Client: The target is a DUF4252 domain-containing protein from Bacteroidota. What site does the 64-residue minibinder cover?

Target sequence: MKRTFQCFLLTLLLSACNNELPVQKDMVFHVNRQLLSEEACINSSALFGIYPPRNWFPAADSSQLWKQLQASSKQEIIGLFKPDSVNCLMLVMAFPDADSLLFREMISNPSAYYNADSIWASVQSGAFQYNGFSIQQIILQKDELSVFKLFFSDNQGVTELNLMLPKTVDQDIMKVVESTIGSVFHINH

Starting binder: KNYEDLTPEEQEKVFDLYLLFNFWQAQNPKKKTKEEWDELEKYVFEKIDKGEITFEELMEILEK

Structure prediction before any mutation:
Amino acid sequence: MKRTFQCFLLTLLLSACNNELPVQKDMVFHVNRQLLSEEACINSSALFGIYPPRNWFPAADSSQLWKQLQASSKQEIIGLFKPDSVNCLMLVMAFPDADSLLFREMISNPSAYYNADSIWASVQSGAFQYNGFSIQQIILQKDELSVFKLFFSDNQGVTELNLMLPKTVDQDIMKVVESTIGSVFHINH
Amino acid sequence: KNYEDLTPEEQEKVFDLYLLFNFWQAQNPKKKTKEEWDELEKYVFEKIDKGEITFEELMEILEK
């Protein structure tokens, strides 16, 4: 059973769900900067930064994987990071189309959008506030895979984070992921 | 499945092909029905495991 992984993420989602009030609950991430890269991944169009995990290495934008992942999505890939020995992937993407009908459908009813009963065994969503961002989170789960989609919004734009994690990640990987998410920052002018 | 019989380079390519499939599916969930997805997964995963599919061939199948 993946109690730590699922319990941590379900707790984050449940604590972000307020049924009647528009007020979003602030979230807290435990950030260990020793687990993070010294270089941030920057979406300059949204004045957004995030630190990838220290041992997750950037892929070149000329690589086959980058090119094919880019071809799979209308969103522009800003950064692609992979560890050597675990089937995990981090994508940071520009999301300039936050007003699109498709985005609004996805956020307002993720279960219908992703066909939860058809393909994904679980579709979970939540909204919360952190560090001046409004964050929409969608978690898609199958037997062997979890996909975490986080949309970070402020008055400068929207950045999309995709984390693809295998079913059986240990607690150390989840601490790294928590630290990376909690490392988001605004670029000041 | 014979994943352990692959070279390290082949194993990395198998991982990347699986990641690509799952990412495309997550970005384009409405492009196919459940039955279409189930049949496609069965066909594609067998090809990936045997090293019989390239990135370009996978994208052609997904986009058909």
């Amino acid at each position: 059973m993946k109690r730590t992984f699922q319990c941590f993420l379900l707790t984050l989602l449940l604590s972000a769900c307020n049924n009647e009030l528009p007020v979003q609950k602030d979230m807290v991430f435990h950030v260990n900067r020793q687990l993070l890269s010294e270089e941030a991944c920057i979406n300059s169009s949204a004045l957004f930064g995030i630190y990838p995990p220290r041992n997750w290495f950037p892929a070149a934008d000329s690589s086959q994987l980058w090119k094919q992942l880019q071809a799979s999505s209308k969103q522009e890939i800003i950064g692609l990071f992979k560890p050597d020995s675990v089937n995990c992937l981090m994508l940071v993407m520009a999301f300039p189309d936050a007003d699109s009908l498709l985005f609004r459908e996805m956020i307002s009813n993720p279960s219908a959008y992703y066909n939860a009963d058809s393909i994904w065994a679980s579709v979970q969503s939540g909204a919360f506030q952190y560090n001046g961002f409004s964050i929409q989170q969608i978690i898609l789960q199958k037997d062997e895979l979890s996909v975490f989609k986080l949309f970070f919004s402020d008055n400068q734009g929207v950045t999309e984070l995709n984390l693809m994690l295998p079913k059986t990640v240990d607690q150390d990987i989840m601490k790294v992921v928590e630290s990376t998410i909690g490392s988001v920052f605004h670029i000041n002018h | 499945k014979n994943y352990e019989d692959l070279t390290p380079e082949e194993q990395e390519k198998v991982f990347d092909l699986y990641l690509l499939f799952n990412f495309w599916q997550a970005q384009n969930p409405k492009k196919k029905t459940k039955e279409e997805w189930d049949e496609l997964e069965k066909y594609v995963f067998e090809k990936i495991d045997k090293g019989e599919i390239t990135f370009e061939e996978l994208m052609e199948i997904l986009e058909k």

Consultant: The site spans hydrophobic strand residues, including the target's L91, M93 and M164, along with neighboring helices, loops and several lysines. The binder's first helix supplies most contacts. All structures and binding effects here are computed from modelled interfaces, not measured.

Client: What does the first trial, K30R in the binder's loop, do?

Consultant: It ranks about the same. Arginine, like lysine, forms a salt bridge with target E105 and rests against Y113. The starting design stays.

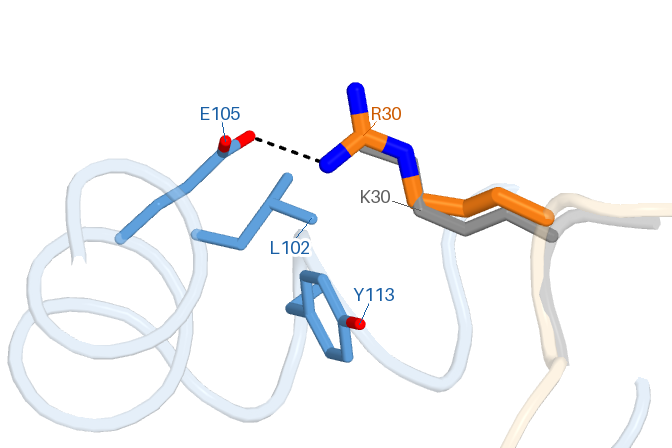
K30R near target L102, E105 and Y113, with the old side chain gray, the new one orange and target residues blue. These views use one predicted model apiece and draw its polar contacts as dashes; the text goes by what most predictions agree on, which may be fewer bonds.

Client: And F23Y, in the first helix?

Consultant: That is expected to be a weaker binder. F23 nestles among target L69, S72, S73, L91, M93 and M164. Tyrosine hydrogen-bonds to S73 but loses packing, including against M93, while binder Q27 and N28 lose their hydrogen bonds to the two serines. The hydroxyl seems to disrupt more than it adds.

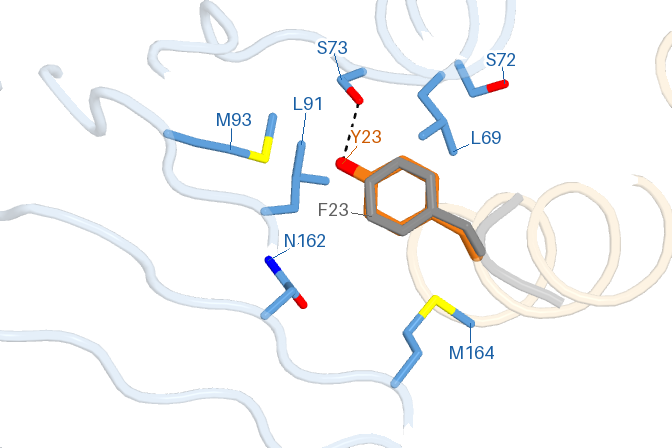
F23Y among target L69, S72, S73, L91, M93 and M164.

Client: What about F15Y, Q25M and E63L together?

Consultant: A large predicted loss. Methionine gives up Q25's hydrogen bond to target K142 and its contact with I119. Binder Y15 adds target S85, and L63, in the third helix, has no lasting contact. Binder Q27 and N28 again lose their serine bonds. No single mutation can be blamed.

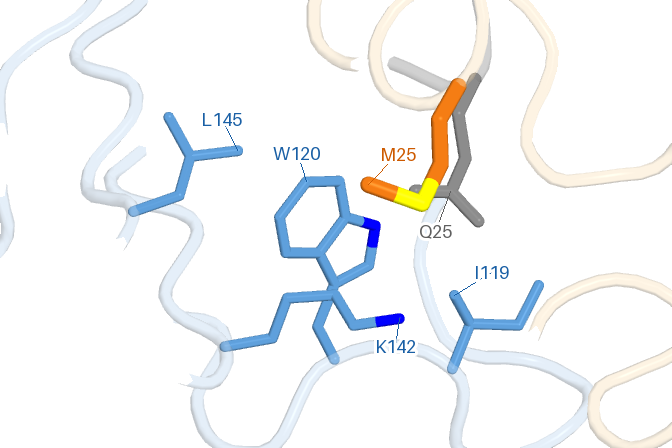
Q25M beside target I119, W120, K142 and L145.

Client: How does Q27E fare, at the end of the first helix?

Consultant: It outperforms the start in silico. Glutamine hydrogen-bonds to target S73 and K149; glutamate keeps the S73 bond and makes a salt bridge with K149. That pairing apparently outweighs the like charge of target E160 nearby. This becomes the best design so far.

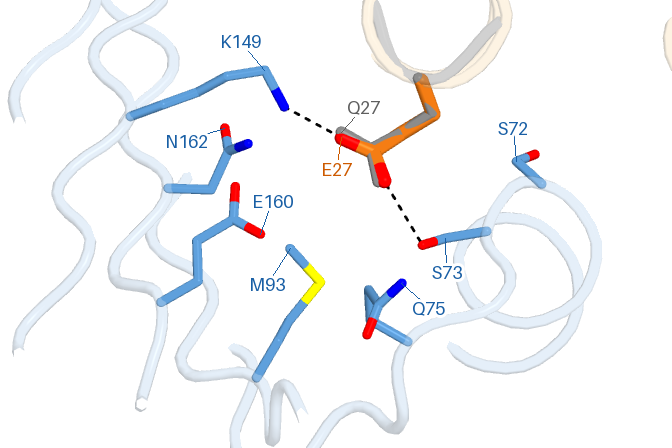
Q27E with target S73, K149 and E160.

Client: Building on that, what do F23L, K34R and M59Q do?

Consultant: The design ranks far worse, and its pose shifts. Of F23's target partners, the smaller leucine retains only L91 and M93. In the third helix, Q59 loses methionine's contacts with target Q68 and A71, while R34, in the second, settles against target S118. Lost hydrophobic packing is a plausible cause.

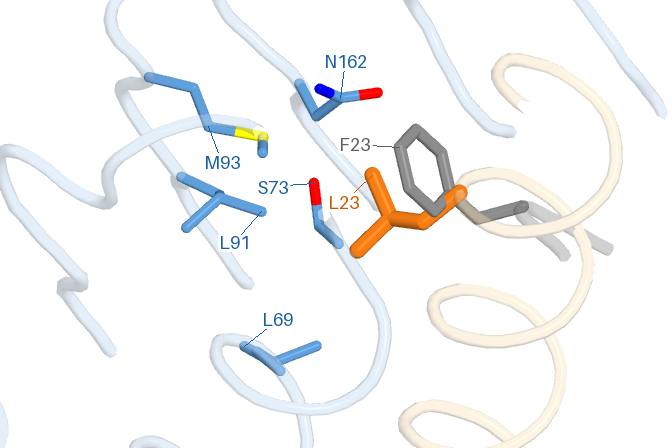
F23L near target L69, L91 and M93, with the old binder laid onto the new pose.

Client: And F23L paired with Q25F?

Consultant: The predicted effect is strongly negative. L23 reaches target L89 but loses S72, S73, L91 and M93. F25 replaces a hydrogen bond to target K142 with packing against K142 and W120, and binder N22 and E27 each lose a hydrogen bond. This trial alone cannot separate the two mutations.

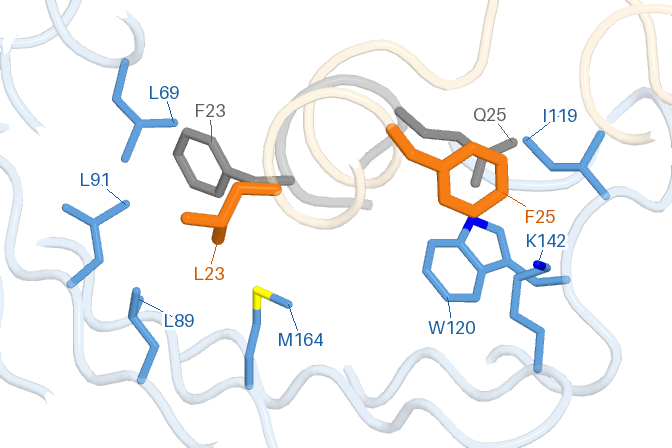
F23L and Q25F with target L69, L89, W120, K142 and M164.

Client: What about Q25F with A26Q?

Consultant: This pair is expected to make a stronger binder. F25 lies against target I119, W120 and K142. Where alanine touches only target W120, Q26 also reaches V147 and hydrogen-bonds to K149 and N162. Together these probably repay the hydrogen bonds lost at K142. Both mutations join Q27E in the best design so far.

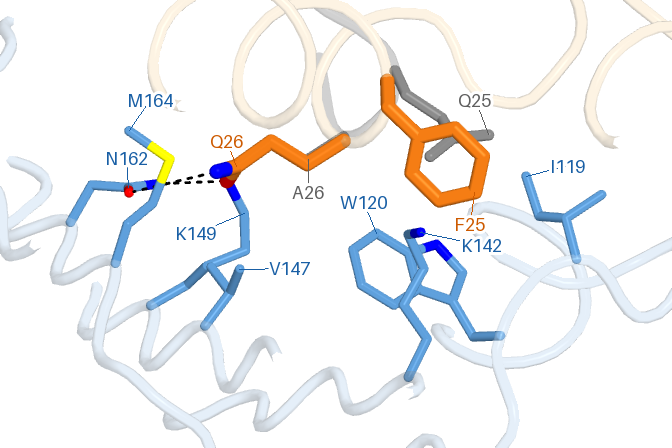
A26Q and Q25F with target I119, W120, K142, V147, K149 and N162.

Client: Next, how about F23Y, P29K and K30D?

Consultant: They underperform in silico. Y23 again bonds to target S73 and loses M93, while binder E27 loses its own S73 bond. In the loop, K29 trades proline's packing against target Y113 for a hydrogen bond to its backbone, and D30 leaves Y113 altogether. The tyrosine echoes its earlier result, though the loop may contribute.

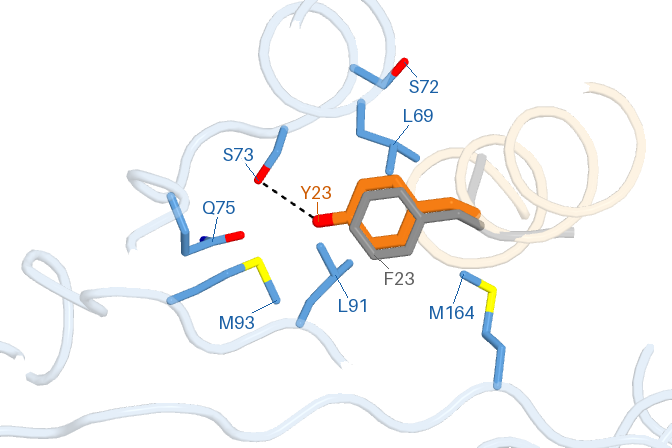
F23Y beside target L69, S73, L91 and M93.

Client: What happens with L20Y, W24K and F25L?

Consultant: A much weaker binder is predicted, in a shifted pose. The original residues anchor the first helix: L20 on target Q68 and L69, W24 on target S72, and F25 around target W120. None of the replacements holds a steady contact, and binder E27 loses its salt bridge.

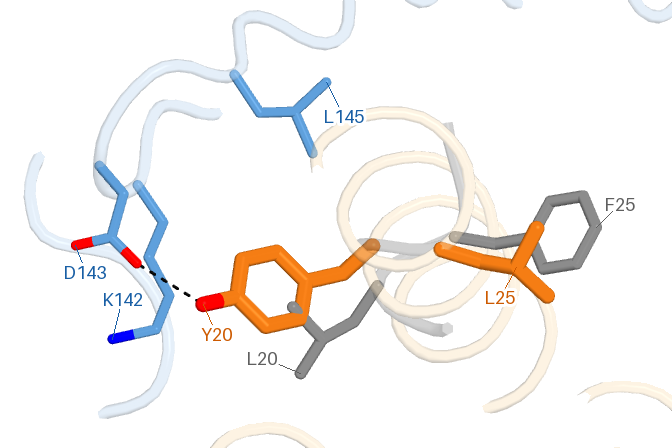
L20Y and F25L with target K142, D143 and L145, the old binder laid onto the new pose.

Client: And L20V, F25Y and N28D?

Consultant: That combination ranks far worse. The shorter V20 only grazes target L69, and Y25 moves off target W120 and K142 toward Y114. In the loop, D28 loses asparagine's hydrogen bond to the backbone of target S72. Each change looks conservative, but their costs may add up.

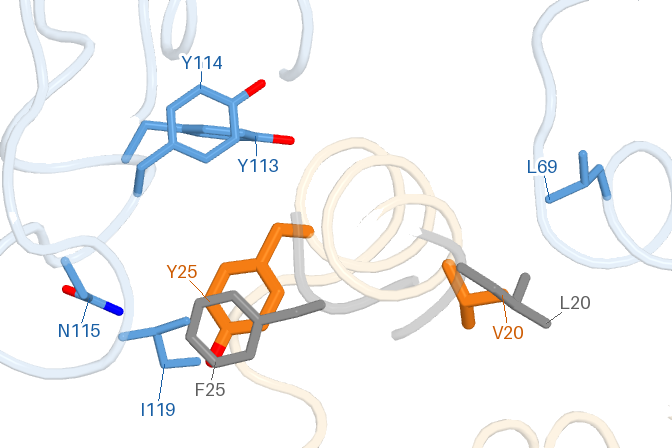
F25Y and L20V with target L69, Y114 and I119, the old binder laid onto the new pose.

Client: What do Y18T, F25V and K30I give?

Consultant: A large predicted loss. Beforehand, Y18 brushes target N87, F25 covers the target's W120 patch and K30 leans on target Y113. The variant cannot be placed reliably, so there are no new contacts to explain the result.

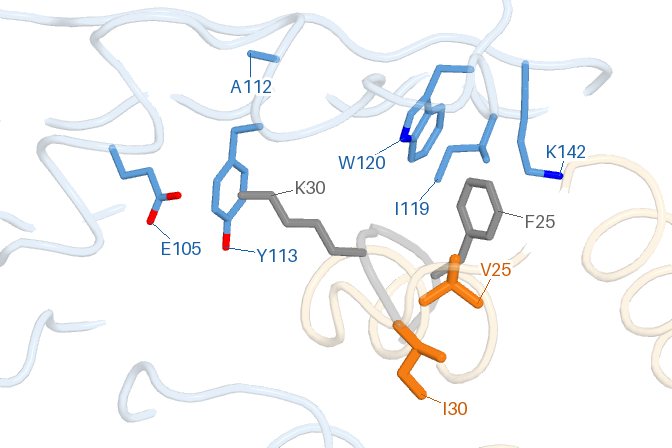
F25V and K30I near target Y113, I119 and W120, with the variant laid onto the earlier design's pose.

Client: How does Q26L do on its own?

Consultant: Its predicted effect is negative. Leucine still touches target W120 and V147 and adds Y114, but cannot hydrogen-bond to K149 or N162. This suggests that glutamine's polar tip matters, and that hydrophobic bulk does not replace it.

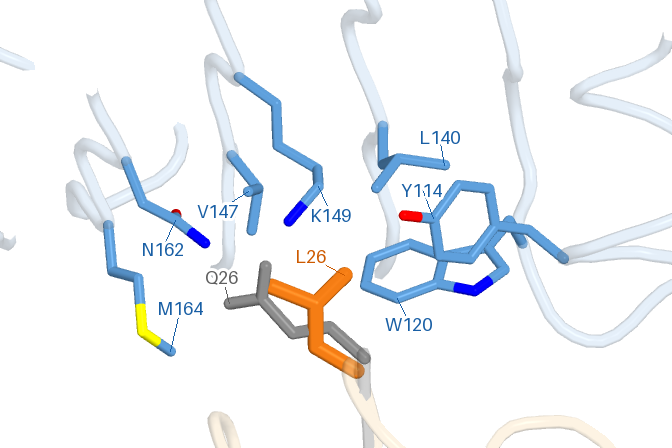
Q26L among target Y114, W120, V147, K149 and N162.

Client: What about F23L with F55R?

Consultant: The pair underperforms badly in silico. L23 loses target S72, S73 and M164. In the third helix, R55 gains a hydrogen bond to target Q68 but leaves Q64. F23L recurs in large losses with different partners, which casts suspicion on it without isolating it.

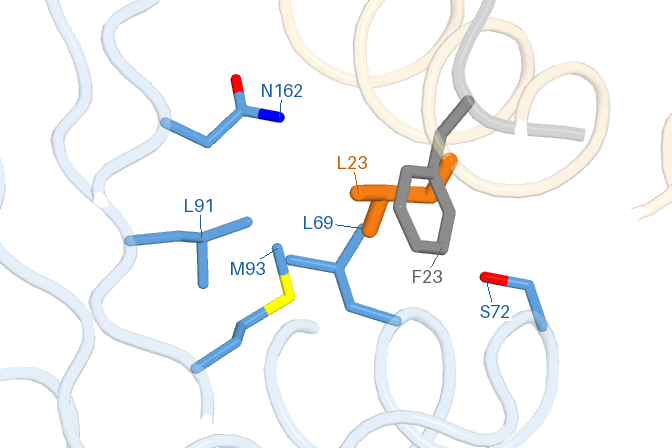
F23L with target L69, S72, L91 and M93, the old binder laid onto the new pose.

Client: And F15D, L19F and K32R?

Consultant: A predicted gain. In the first helix, L19 touches target N87 and L89, whereas F19 also reaches K82, C88 and M164. D15 keeps only target N87, dropping S85 and V86, and loop residue R32 just skims target D117. Binder E27 loses its bond to target S73. The broader packing of F19 is a plausible explanation, though unproven. All three carry forward into the best design so far.

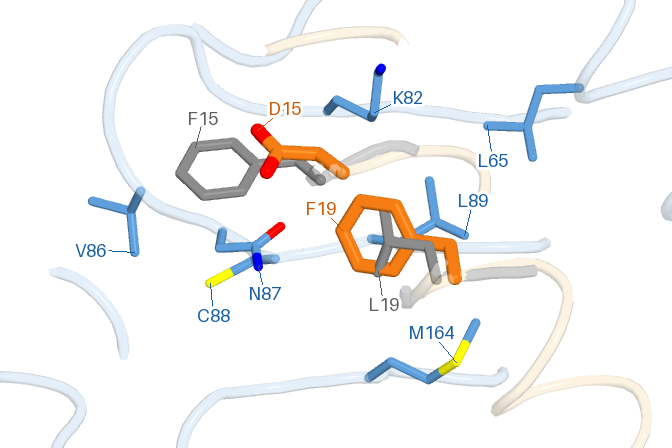
L19F and F15D with target K82, V86, N87, C88, L89 and M164.

Client: What does F55L change?

Consultant: The ranking is essentially unchanged. Leucine keeps target Q64 but loses Q68. Binder E56 loses a hydrogen bond to Q64, while binder E27 and N28 regain theirs to the target's serines. F55 stays.

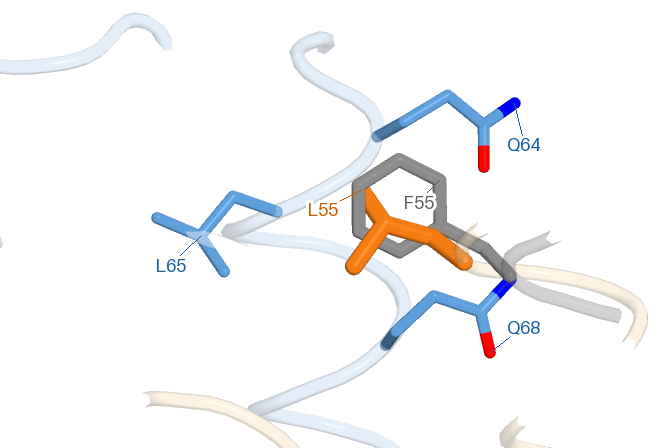
F55L beside target Q64, L65 and Q68.

Client: And F55Q?

Consultant: The predicted effect is neutral, so it is not kept. Glutamine also touches only target Q64, and binder M59 picks up target Q68. Position 55 apparently does not need an aromatic ring.

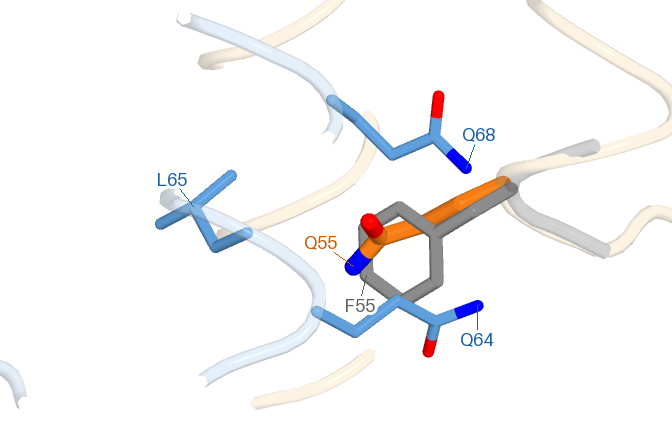
F55Q beside target Q64, L65 and Q68.

Client: How do F19M, E27L and K34E fare?

Consultant: They are expected to give a much weaker binder. M19 keeps most of the ring's partners but loses target K82. L27 touches target S72 and S73 but cannot form the K149 salt bridge, and position 34 remains marginal. The missing charge pair may matter, but its share is unclear.

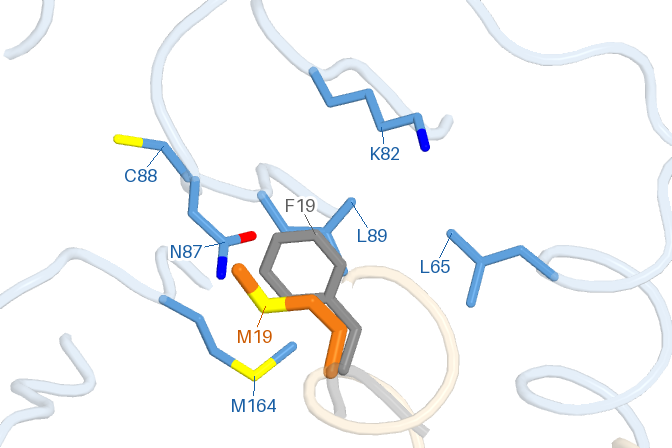
F19M with target K82, N87, C88, L89 and M164.

Client: What about E27Q with E41K?

Consultant: There is no clear predicted gain or loss. Q27 exchanges the salt bridge with target K149 for hydrogen bonds to S73 and Q75. In the second helix, E41 pairs with target K142 but sits near the like-charged D143; K41 pairs with D143 instead. The two mutations may offset each other, and neither is kept.

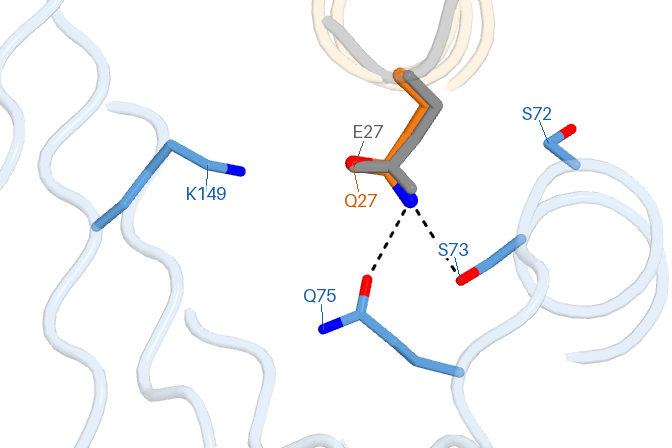
E27Q near target S72, S73, Q75 and K149.

Client: Which design is best overall?

Consultant: The one carrying F15D, L19F, Q25F, A26Q, Q27E and K32R. It ranks far better than the start, with a confidently predicted interface.

Final sequence: KNYEDLTPEEQEKVDDLYFLFNFWFQENPKKRTKEEWDELEKYVFEKIDKGEITFEELMEILEK

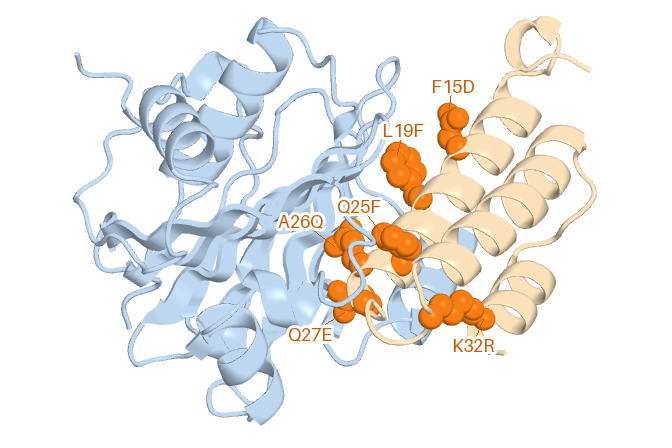
The whole final complex, with the target pale blue, the binder pale orange and side chains that differ from the start as orange spheres.

Client: So what does this target want from a binder?

Consultant: The predictions favor a first helix that combines aromatic packing with well-placed polar groups. At binder position 23 they favor phenylalanine, against target L69, L91, M93 and M164. Phenylalanines also appear to suit position 19, by target L89, and position 25, by target I119 and W120, although each arrives alongside other mutations. Binder L20 and W24 complete that face.

Around target K149, the predictions favor polar partners: glutamine at 26, which also bonds to target N162, and glutamate at 27, although glutamine there does about as well when paired with E41K. Binder E12 and D16 add salt bridges to target K82. There is more freedom at position 30, which accepts arginine, and at 55, which accepts leucine or glutamine.

The clearest things to avoid are tyrosine at 23 and leucine at 26, each a predicted loss alone. Combinations that put leucine at 23, replace L20 or replace F25 all rank far worse, so those changes deserve caution too.